The starting design is an antibody Fv modelled against a DUF4406 domain-containing protein from Dyadobacter. No binding was measured for this account: every structure and outcome is a prediction.

Target sequence: MKKIYISGKITGVPIEQARAKFAEAERILMCSGMDPVNPMKNGLPETASWKEHMVEDIEMLLDCQAILMLSCWRTSKGAKIKKAIAEQMGMEILTFKERNIDQKNSGAIRQS

Starting heavy chain (HC) and light chain (LC), each numbered sequentially: VH: EVQLVQSGAEVKKPGESLKISCKGSGYSFDDFSMSWVRQMPGKGLEWMGFINLIFSVINYAPSFQGQVTISADKSISTAYLQWSSLKASDTAMYYCARRDLGPTEGSKYSWGQGTLVTVSS VL: DIQMTQSPSSLSASVGDRVTITCRASQSVKDMLAWYQQKPGKAPKLLIYAASRLQSGVPSRFSGSGSGTDFTLTISSLQPEDFATYYCQQLMGQTHTFGQGTKVEIK

The predicted pose of the binder on its target:
């Protein structure tokens, strides 16, 4: 089962909103027969620093075969760093093409 | 609007090959899995397998492994279910299906209309 | 492979009755559970996704609950159009097994 690291913006986003976005990505990967790795579940205490989170998250990333970039990644320093690492390690870089997790209105019924 | 349109009904004899299709439109075909579901006359739904186009993975239910072939052609947004040698016990309705599992309202879900396959001598 | 046991296999009910259908998974499927309605000769229709989320266009008399291994579909006040067969499906991991179905009939 392929391990997929979920990468996106956590810092500067309401925590429950971030949890919901990462949980949604997690569900889609599980439904697809993949093994999601969710950094919001990295096991660190709430008092852990950004640096401590980054170290743990990079360790988790390096165990994966691919990285899934959530659309909010473009405004996240941590996500950009992890994408760069994944690129240098030759990991597959994945995105959702539109509307399922990264944008609230993308779930609405639309004319084609 | 998400639509899954399946190929028409088939009447076949035992031993013949068959490939049925499911064409998707109104969504990003490559972003999701497409499942195939069998329903034998008067029976319940049986999940046969899926093709995951994001990750290029095909998984089969154990009872269908080696019995059918699932494939897709991304260029025409079409998934396929194929038999090399049909049996009378393959007589059933076959559905393709895609759905959204997220906590957001999954407005782009779909089942195909079904393809009836009748295998008799 | 995750087994889904659906109960009851069939039931008879009157219009206006509260109907409850259960599914039990052989291991945790978290909230990765869907409920479908199927009428004779028609493709299944999604009612509930993510165990408890009502699909757009589905009447509010339908509700889903549960997580992990035990799940319930409830129809609060049965209507004439609700006589159908209902299925649960788990979508966890590499296989997506259905329950065997529950036929809801007019008494």
């Amino acid at each position: 089962m392929k391990k997929i690291y979920i990468s996106g913006k956590i810092t500067g986003v309401p925590i429950e909103q971030a949890r919901a976005k990462f949980a949604e990505a997690e569900r889609i990967l599980m439904c697809s027969g993949m093994d999601p790795v969710n950094p919001m579940k990295n096991g660190l205490p709430e008092t852990a620093s950004w640096k401590e989170h980054m170290v743990e998250d990079i360790e988790m990333l390096l165990d994966c075969q691919a990285i899934l970039m959530l659309s909010c990644w473009r405004t996240s320093k941590g996500a950009k760093i992890k994408k760069a690492i994944a690129e240098q390690m030759g990991m597959e870089i994945l995105t959702f093409k539109e509307r399922n997790i990264d944008q609230k209105n993308s779930g609405a019924i639309r004319q084609s | 609007e998400v639509q899954l349109v399946q190929s028409g009904a088939e009447v076949k004899k035992p031993g013949e090959s068959l490939k049925i299709s499911c064409k998707g439109s109104g969504y990003s075909f490559d972003d999701f899995s497409m499942s195939w579901v069998r329903q034998m006359p008067g029976k319940g739904l049986e999940w046969m397998g899926f093709i995951n186009l994001i990750f290029s993975v095909i998984n089969y239910a154990p009872s269908f492994q080696g019995q059918v072939t699932i494939s897709a052609d991304k260029s025409i947004s079409t998934a396929y279910l194929q038999w090399s040698s049909l049996k009378a016990s393959d007589t059933a309705m076959y559905y393709c299906a895609r759905r959204d599992l997220g906590p957001t309202e999954g407005s782009k879900y779909s089942w195909g209309q079904g393809t009836l396959v009748t295998v008799s001598s | 492979d995750i087994q889904m046991t659906q109960s009851p296999s069939s039931l008879s009910a009157s219009v206006g009755d509260r109907v409850t259908i259960t599914c039990r998974a052989s291991q945790s499927v978290k909230d990765m559970l869907a409920w479908y309605q199927q009428k004779p000769g028609k493709a299944p229709k999604l009612l509930i996704y993510a165990a408890s989320r009502l699909q757009s266009g589905v009447p509010s008399r339908f509700s889903g609950s549960g997580s992990g291994t035990d799940f319930t579909l409830t129809i609060s006040s049965l209507q004439p159009e609700d006589f159908a067969t209902y299925y649960c499906q788990q979508l966890m991991g590499q296989t997506h097994t259905f329950g065997q179905g529950t036929k809801v009939e007019i008494k």

The Fv sits over the end of a target helix. The LC covers target Arg27, Met30 and Cys31, while HC Phe55 lies against target Leu29, Ser32, Met34 and Leu94. Salt bridges join LC Asp31 to target Arg27 and HC Asp30 to target Lys97. Each variant is built on and compared with the best design so far, the template.

## HC Gly106 and Lys108

What follows from changing HC glycine 106 to asparagine and HC lysine 108 to arginine? Neither CDR-H3 residue touches the target steadily. The model finds this variant less likely to bind and cannot place it reliably. Contacts don't explain why, though losing glycine may restrict the loop.

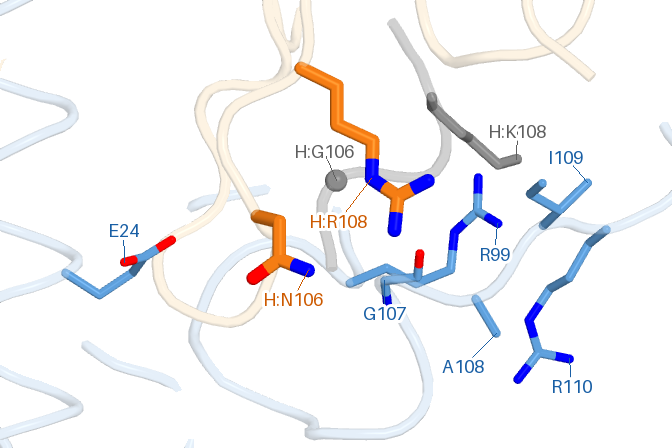
HC Gly106 to Asn and Lys108 to Arg, overlaid on the template pose near target Glu24, Arg99 and Arg110, with old side chains gray, new ones orange and target residues blue. Dashes in these pictures mark polar contacts in a single prediction; a bond that most other predictions lack is treated as absent in the text.

## HC Asp31 and Glu105

How about HC aspartate 31 to asparagine with HC glutamate 105 to arginine? Asp31 rests on target Lys97 and hydrogen-bonds to its backbone; Glu105 has no steady partner. Binding becomes far less likely, by the model, and no dependable pose emerges. The added positive charge may suit a site bearing arginine and lysine poorly.

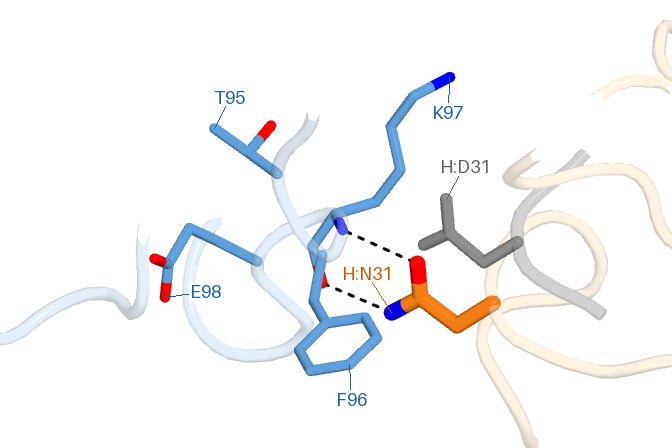
HC Asp31 to Asn beside target Phe96, Lys97 and Glu98.

## HC Asp31 and Ser107

And if HC aspartate 31 to asparagine comes with HC serine 107 to glycine? Asp31 meets target Lys97, while Ser107 makes no lasting contact. The pair is predicted to be less likely to bind, with uncertain placement. Glycine might loosen CDR-H3, but the edits cannot be separated.

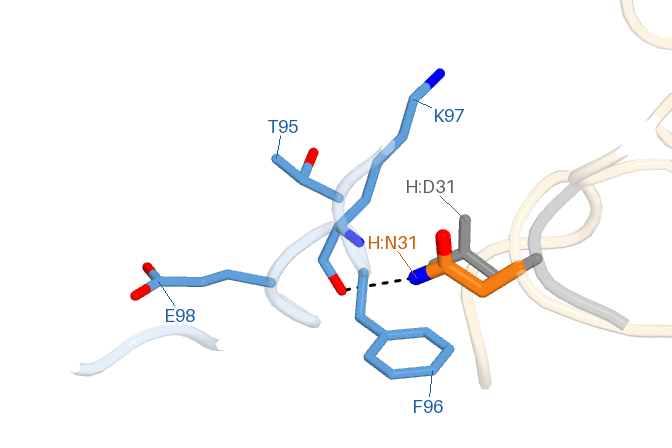
HC Asp31 to Asn with target Thr95 through Glu98.

## HC Phe32

What does HC phenylalanine 32 to asparagine do? This CDR-H1 ring has no steady target contact. The modelled chance of binding falls. Asparagine finds no partner either, and the pose shifts, so the ring may help support its own loop.

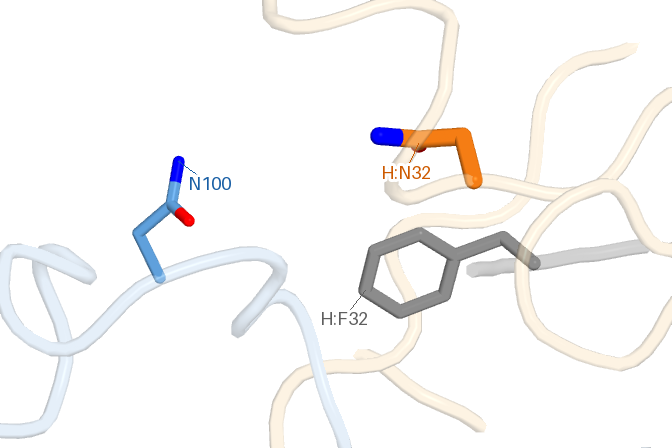
HC Phe32 to Asn near target Asn100.

## HC Phe55

What happens with HC phenylalanine 55 to tyrosine? The ring nestles among target Leu29, Ser32, Met34 and Leu94. By the model, this variant is far less likely to bind, and it has no reliable pose. The only addition is a hydroxyl, which is probably costly to bury in this largely nonpolar patch.

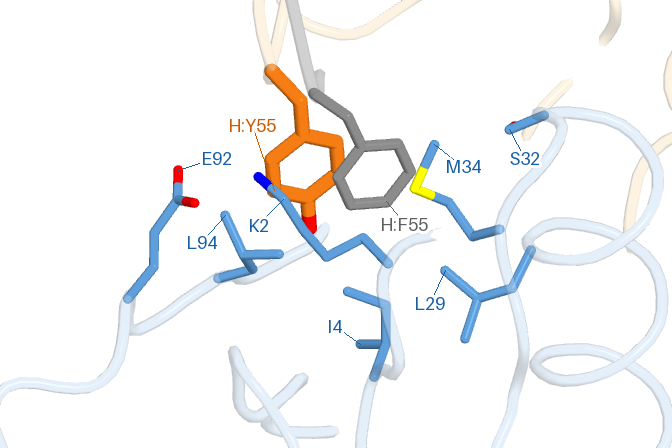
HC Phe55 to Tyr, overlaid on the template pose near target Leu29, Ser32, Met34 and Leu94.

## HC Lys108 and LC His96

How does HC lysine 108 to glutamate fare alongside LC histidine 96 to phenylalanine? Lys108 lacks a steady contact, but His96 touches target Cys31 and hydrogen-bonds to its backbone. The predicted likelihood of binding drops sharply, leaving the pose unresolved. Phenylalanine cannot make that bond, although the charge reversal could also matter.

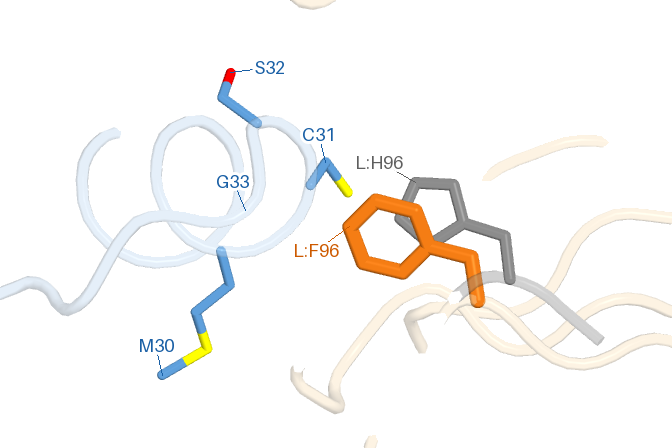
LC His96 to Phe beside target Met30 through Gly33.

## HC Phe50 and LC Lys30

What about HC phenylalanine 50 to tyrosine plus LC lysine 30 to leucine? Phe50 leans on target Ser32, and Lys30 grazes target Met30. The model rates the pair much less likely to bind. With no trustworthy pose, contacts cannot say which edit is responsible.

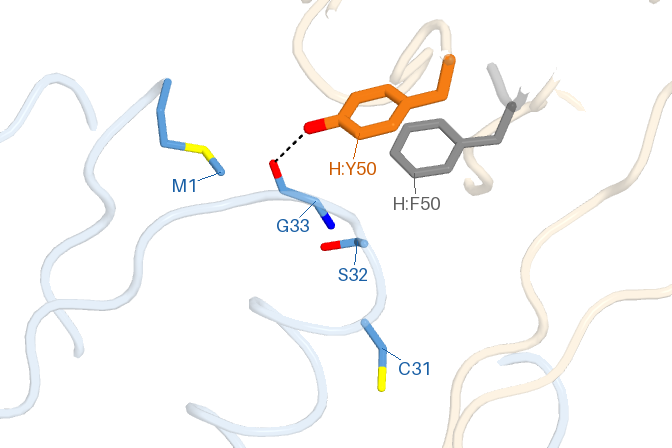
HC Phe50 to Tyr near target Met1, Cys31, Ser32 and Gly33.

## LC Leu91

Where does LC leucine 91 to tyrosine lead? The leucine only brushes target Met30 and Cys31. This variant is more likely to bind, by the model, and becomes the template.

Tyr91 packs against target Cys31, probably filling space that leucine left open. The pose shifts, and HC Glu105 gains a salt bridge to target Arg27. Meanwhile LC Met32 lets go of that arginine, and LC Met92 of target Met30.

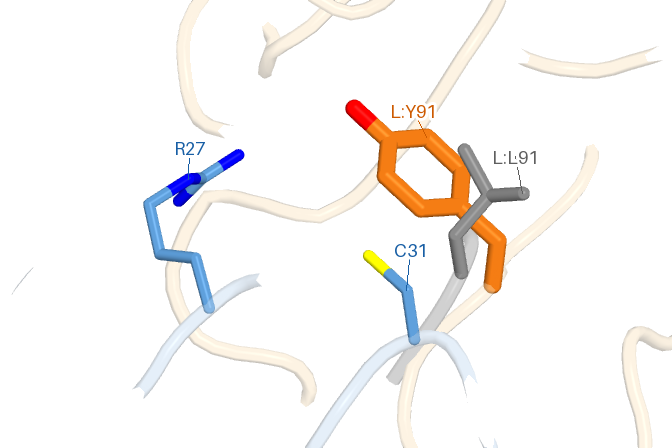
LC Leu91 to Tyr with target Arg27 and Cys31.

## LC Gln94 and His96

What comes of LC glutamine 94 to arginine and LC histidine 96 to lysine? Gln94 lies on target Met1 and Gly33, and His96 bonds to the target Cys31 backbone. Together the edits make binding less likely in the model.

Lys96 keeps the bond, but Arg94 hardly reaches its partners, and LC Gly93 loses its backbone bond to target Met30. LC Met32 trades target Cys31 for Arg27. The long, charged side chains seem to unseat CDR-L3.

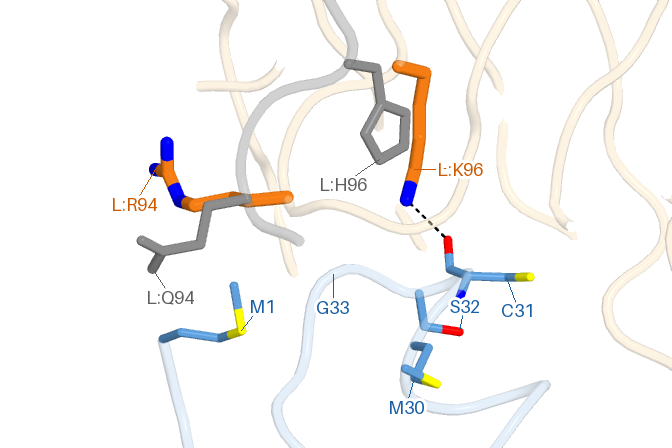
LC Gln94 to Arg and His96 to Lys near target Met1, Met30, Cys31 and Gly33.

## HC Ser28 and LC Asp31

How does the model take HC serine 28 to alanine with LC aspartate 31 to lysine? Ser28 hydrogen-bonds to target Lys97, and Asp31 pairs with target Arg27. It finds binding far less likely and settles on no clear pose. Alanine cannot keep the hydrogen bond, and lysine would face a like charge; either could contribute.

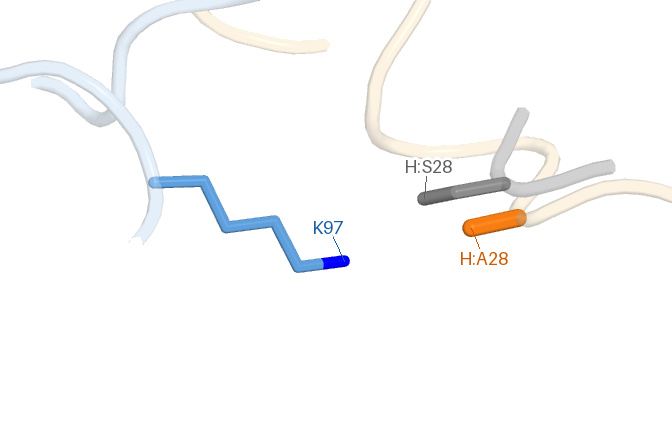
HC Ser28 to Ala, overlaid on the template pose beside target Lys97.

## HC Ile54 and LC Gly93

What is the effect of HC isoleucine 54 to valine and LC glycine 93 to glutamate? Ile54 now touches target Gly107 and Ala108, while Gly93 bonds backbone to backbone with target Met30. The variant is predicted to be far less likely to bind and cannot be placed with confidence. Glutamate may crowd that close approach, and valine offers less packing surface.

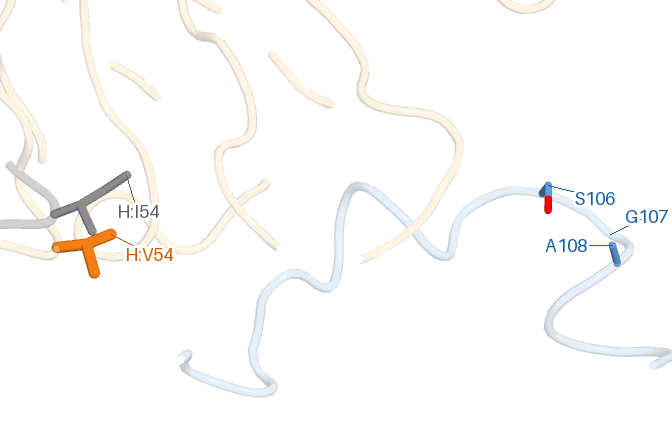
HC Ile54 to Val near target Ser106, Gly107 and Ala108.

## HC Phe29

What about HC phenylalanine 29 to tyrosine? The ring makes no steady contact with the target. The modelled chance of binding is about unchanged, so the template stays. Tyr29 has no partner either, which may explain the tolerance, although the pose shifts and LC Met32 regains target Arg27.

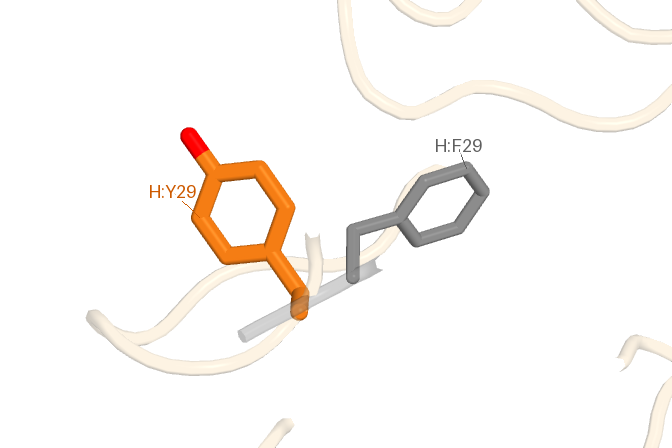
HC Phe29 to Tyr, with no target residue close enough to draw.

## HC Asp31 and LC Met32

What if HC aspartate 31 to asparagine accompanies LC methionine 32 to phenylalanine? Asp31 now only skims target Lys97, Ser106 and Gly107, while Met32 rests on target Met30 and Cys31. The model judges this pair more likely to bind, and both edits enter the template.

Asn31 hydrogen-bonds to the target Lys97 backbone, and Phe32 spans target Arg27, Met30 and Cys31. In the shifted pose, LC Met92 recovers target Met30, and LC Gly93 adds a backbone bond to target Gly33. The broad ring plausibly covers the helix better, but neither edit is tested alone. Asn31's earlier setbacks evidently depended on its companion edits or the template.

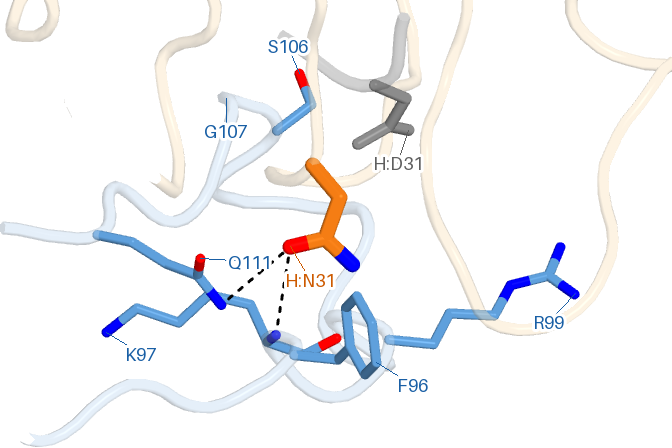
HC Asp31 to Asn near target Phe96, Lys97, Arg99 and Ser106.

## HC Ser33 and Pro103

How do HC serine 33 to glutamine and HC proline 103 to isoleucine play out? Ser33 has no steady contact, and Pro103 lightly touches target Glu24 and Ile28. Binding is predicted to be more likely, and both edits carry forward.

Gln33 hydrogen-bonds to the target Cys31 backbone, while Ile103 only grazes target Glu24. HC Phe55 gains target Phe96, and HC Asn31 moves its backbone bond from target Lys97 to Glu98. HC Asp30 and Val57 stop packing against target Lys97 and Met34, respectively. Glutamine's longer reach is a plausible cause, though removing proline could also reshape CDR-H3.

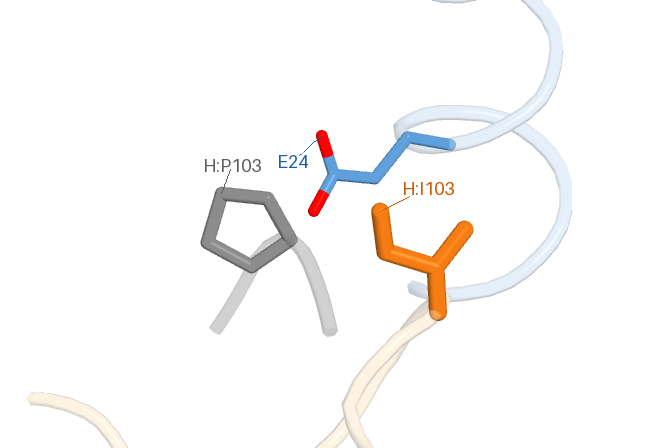
HC Pro103 to Ile near target Glu24, with the earlier binder overlaid on the new pose.

## HC Phe50 and LC Asp31

What results from HC phenylalanine 50 to tyrosine with LC aspartate 31 to glutamate? Phe50 sits against target Ser32, and Asp31 forms a salt bridge with target Arg27. By the model, the variant is less likely to bind, so the template stands.

The pose shifts. Tyr50 keeps its packing and bonds to the backbone of target Ser32 and Gly33, but Glu31 has no steady partner. The lost bridge may outweigh those bonds, though tyrosine features in both unfavorable variants at HC position 50.

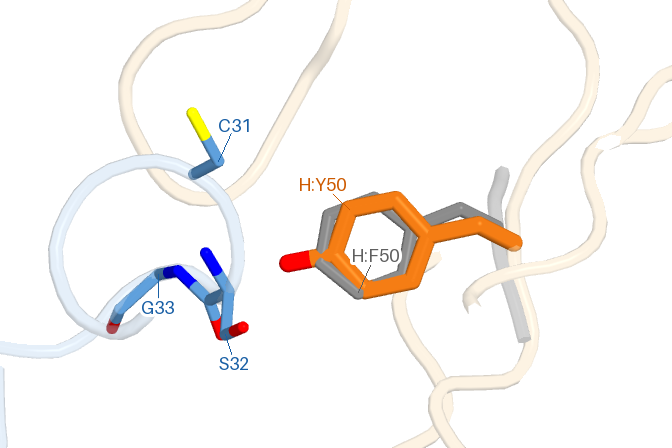
HC Phe50 to Tyr beside target Cys31, Ser32 and Gly33.

## What the target wants

The best design carries HC Asn31, Gln33 and Ile103 with LC Phe32 and Tyr91. The model finds it far more likely to bind than the start and is confident in its interface.

Final sequences: VH: EVQLVQSGAEVKKPGESLKISCKGSGYSFDNFQMSWVRQMPGKGLEWMGFINLIFSVINYAPSFQGQVTISADKSISTAYLQWSSLKASDTAMYYCARRDLGITEGSKYSWGQGTLVTVSS VL: DIQMTQSPSSLSASVGDRVTITCRASQSVKDFLAWYQQKPGKAPKLLIYAASRLQSGVPSRFSGSGSGTDFTLTISSLQPEDFATYYCQQYMGQTHTFGQGTKVEIK

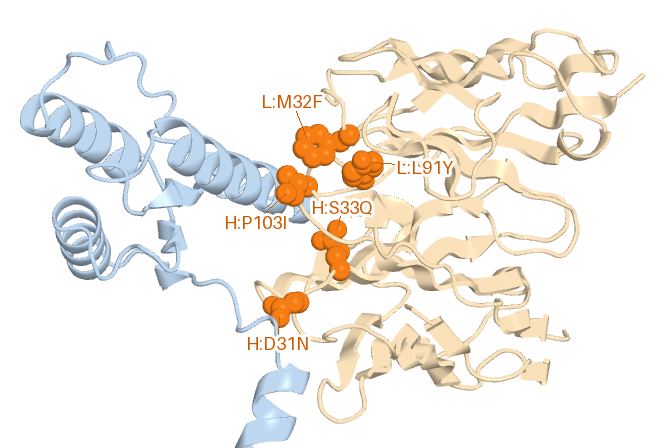
The final complex, target pale blue and binder pale orange, with side chains that differ from the start as orange spheres.

The predictions favor aromatic cover for the target helix: LC Tyr91 on Cys31, LC Phe32 across Arg27, Met30 and Cys31, and HC Phe50 on Ser32. HC position 55 prefers phenylalanine to tyrosine in the nonpolar patch around target Leu29, Met34, Leu68, Leu94 and Phe96.

They also favor hydrogen-bond partners for the exposed backbone at the helix end, supplied by HC Gln33, LC His96 and the backbone of LC Gly93. HC Asn52 bonds to target Ser32, and HC Asn31 to the target Glu98 backbone. Target Arg27 is best met by acids, here LC Asp31 and HC Glu105.

By the model, avoid a hydroxyl on HC Phe55 and a small polar replacement for HC Phe32. Paired edits also caution against reversing either acid's charge, lengthening LC Asp31, enlarging LC Gly93 or replacing LC His96.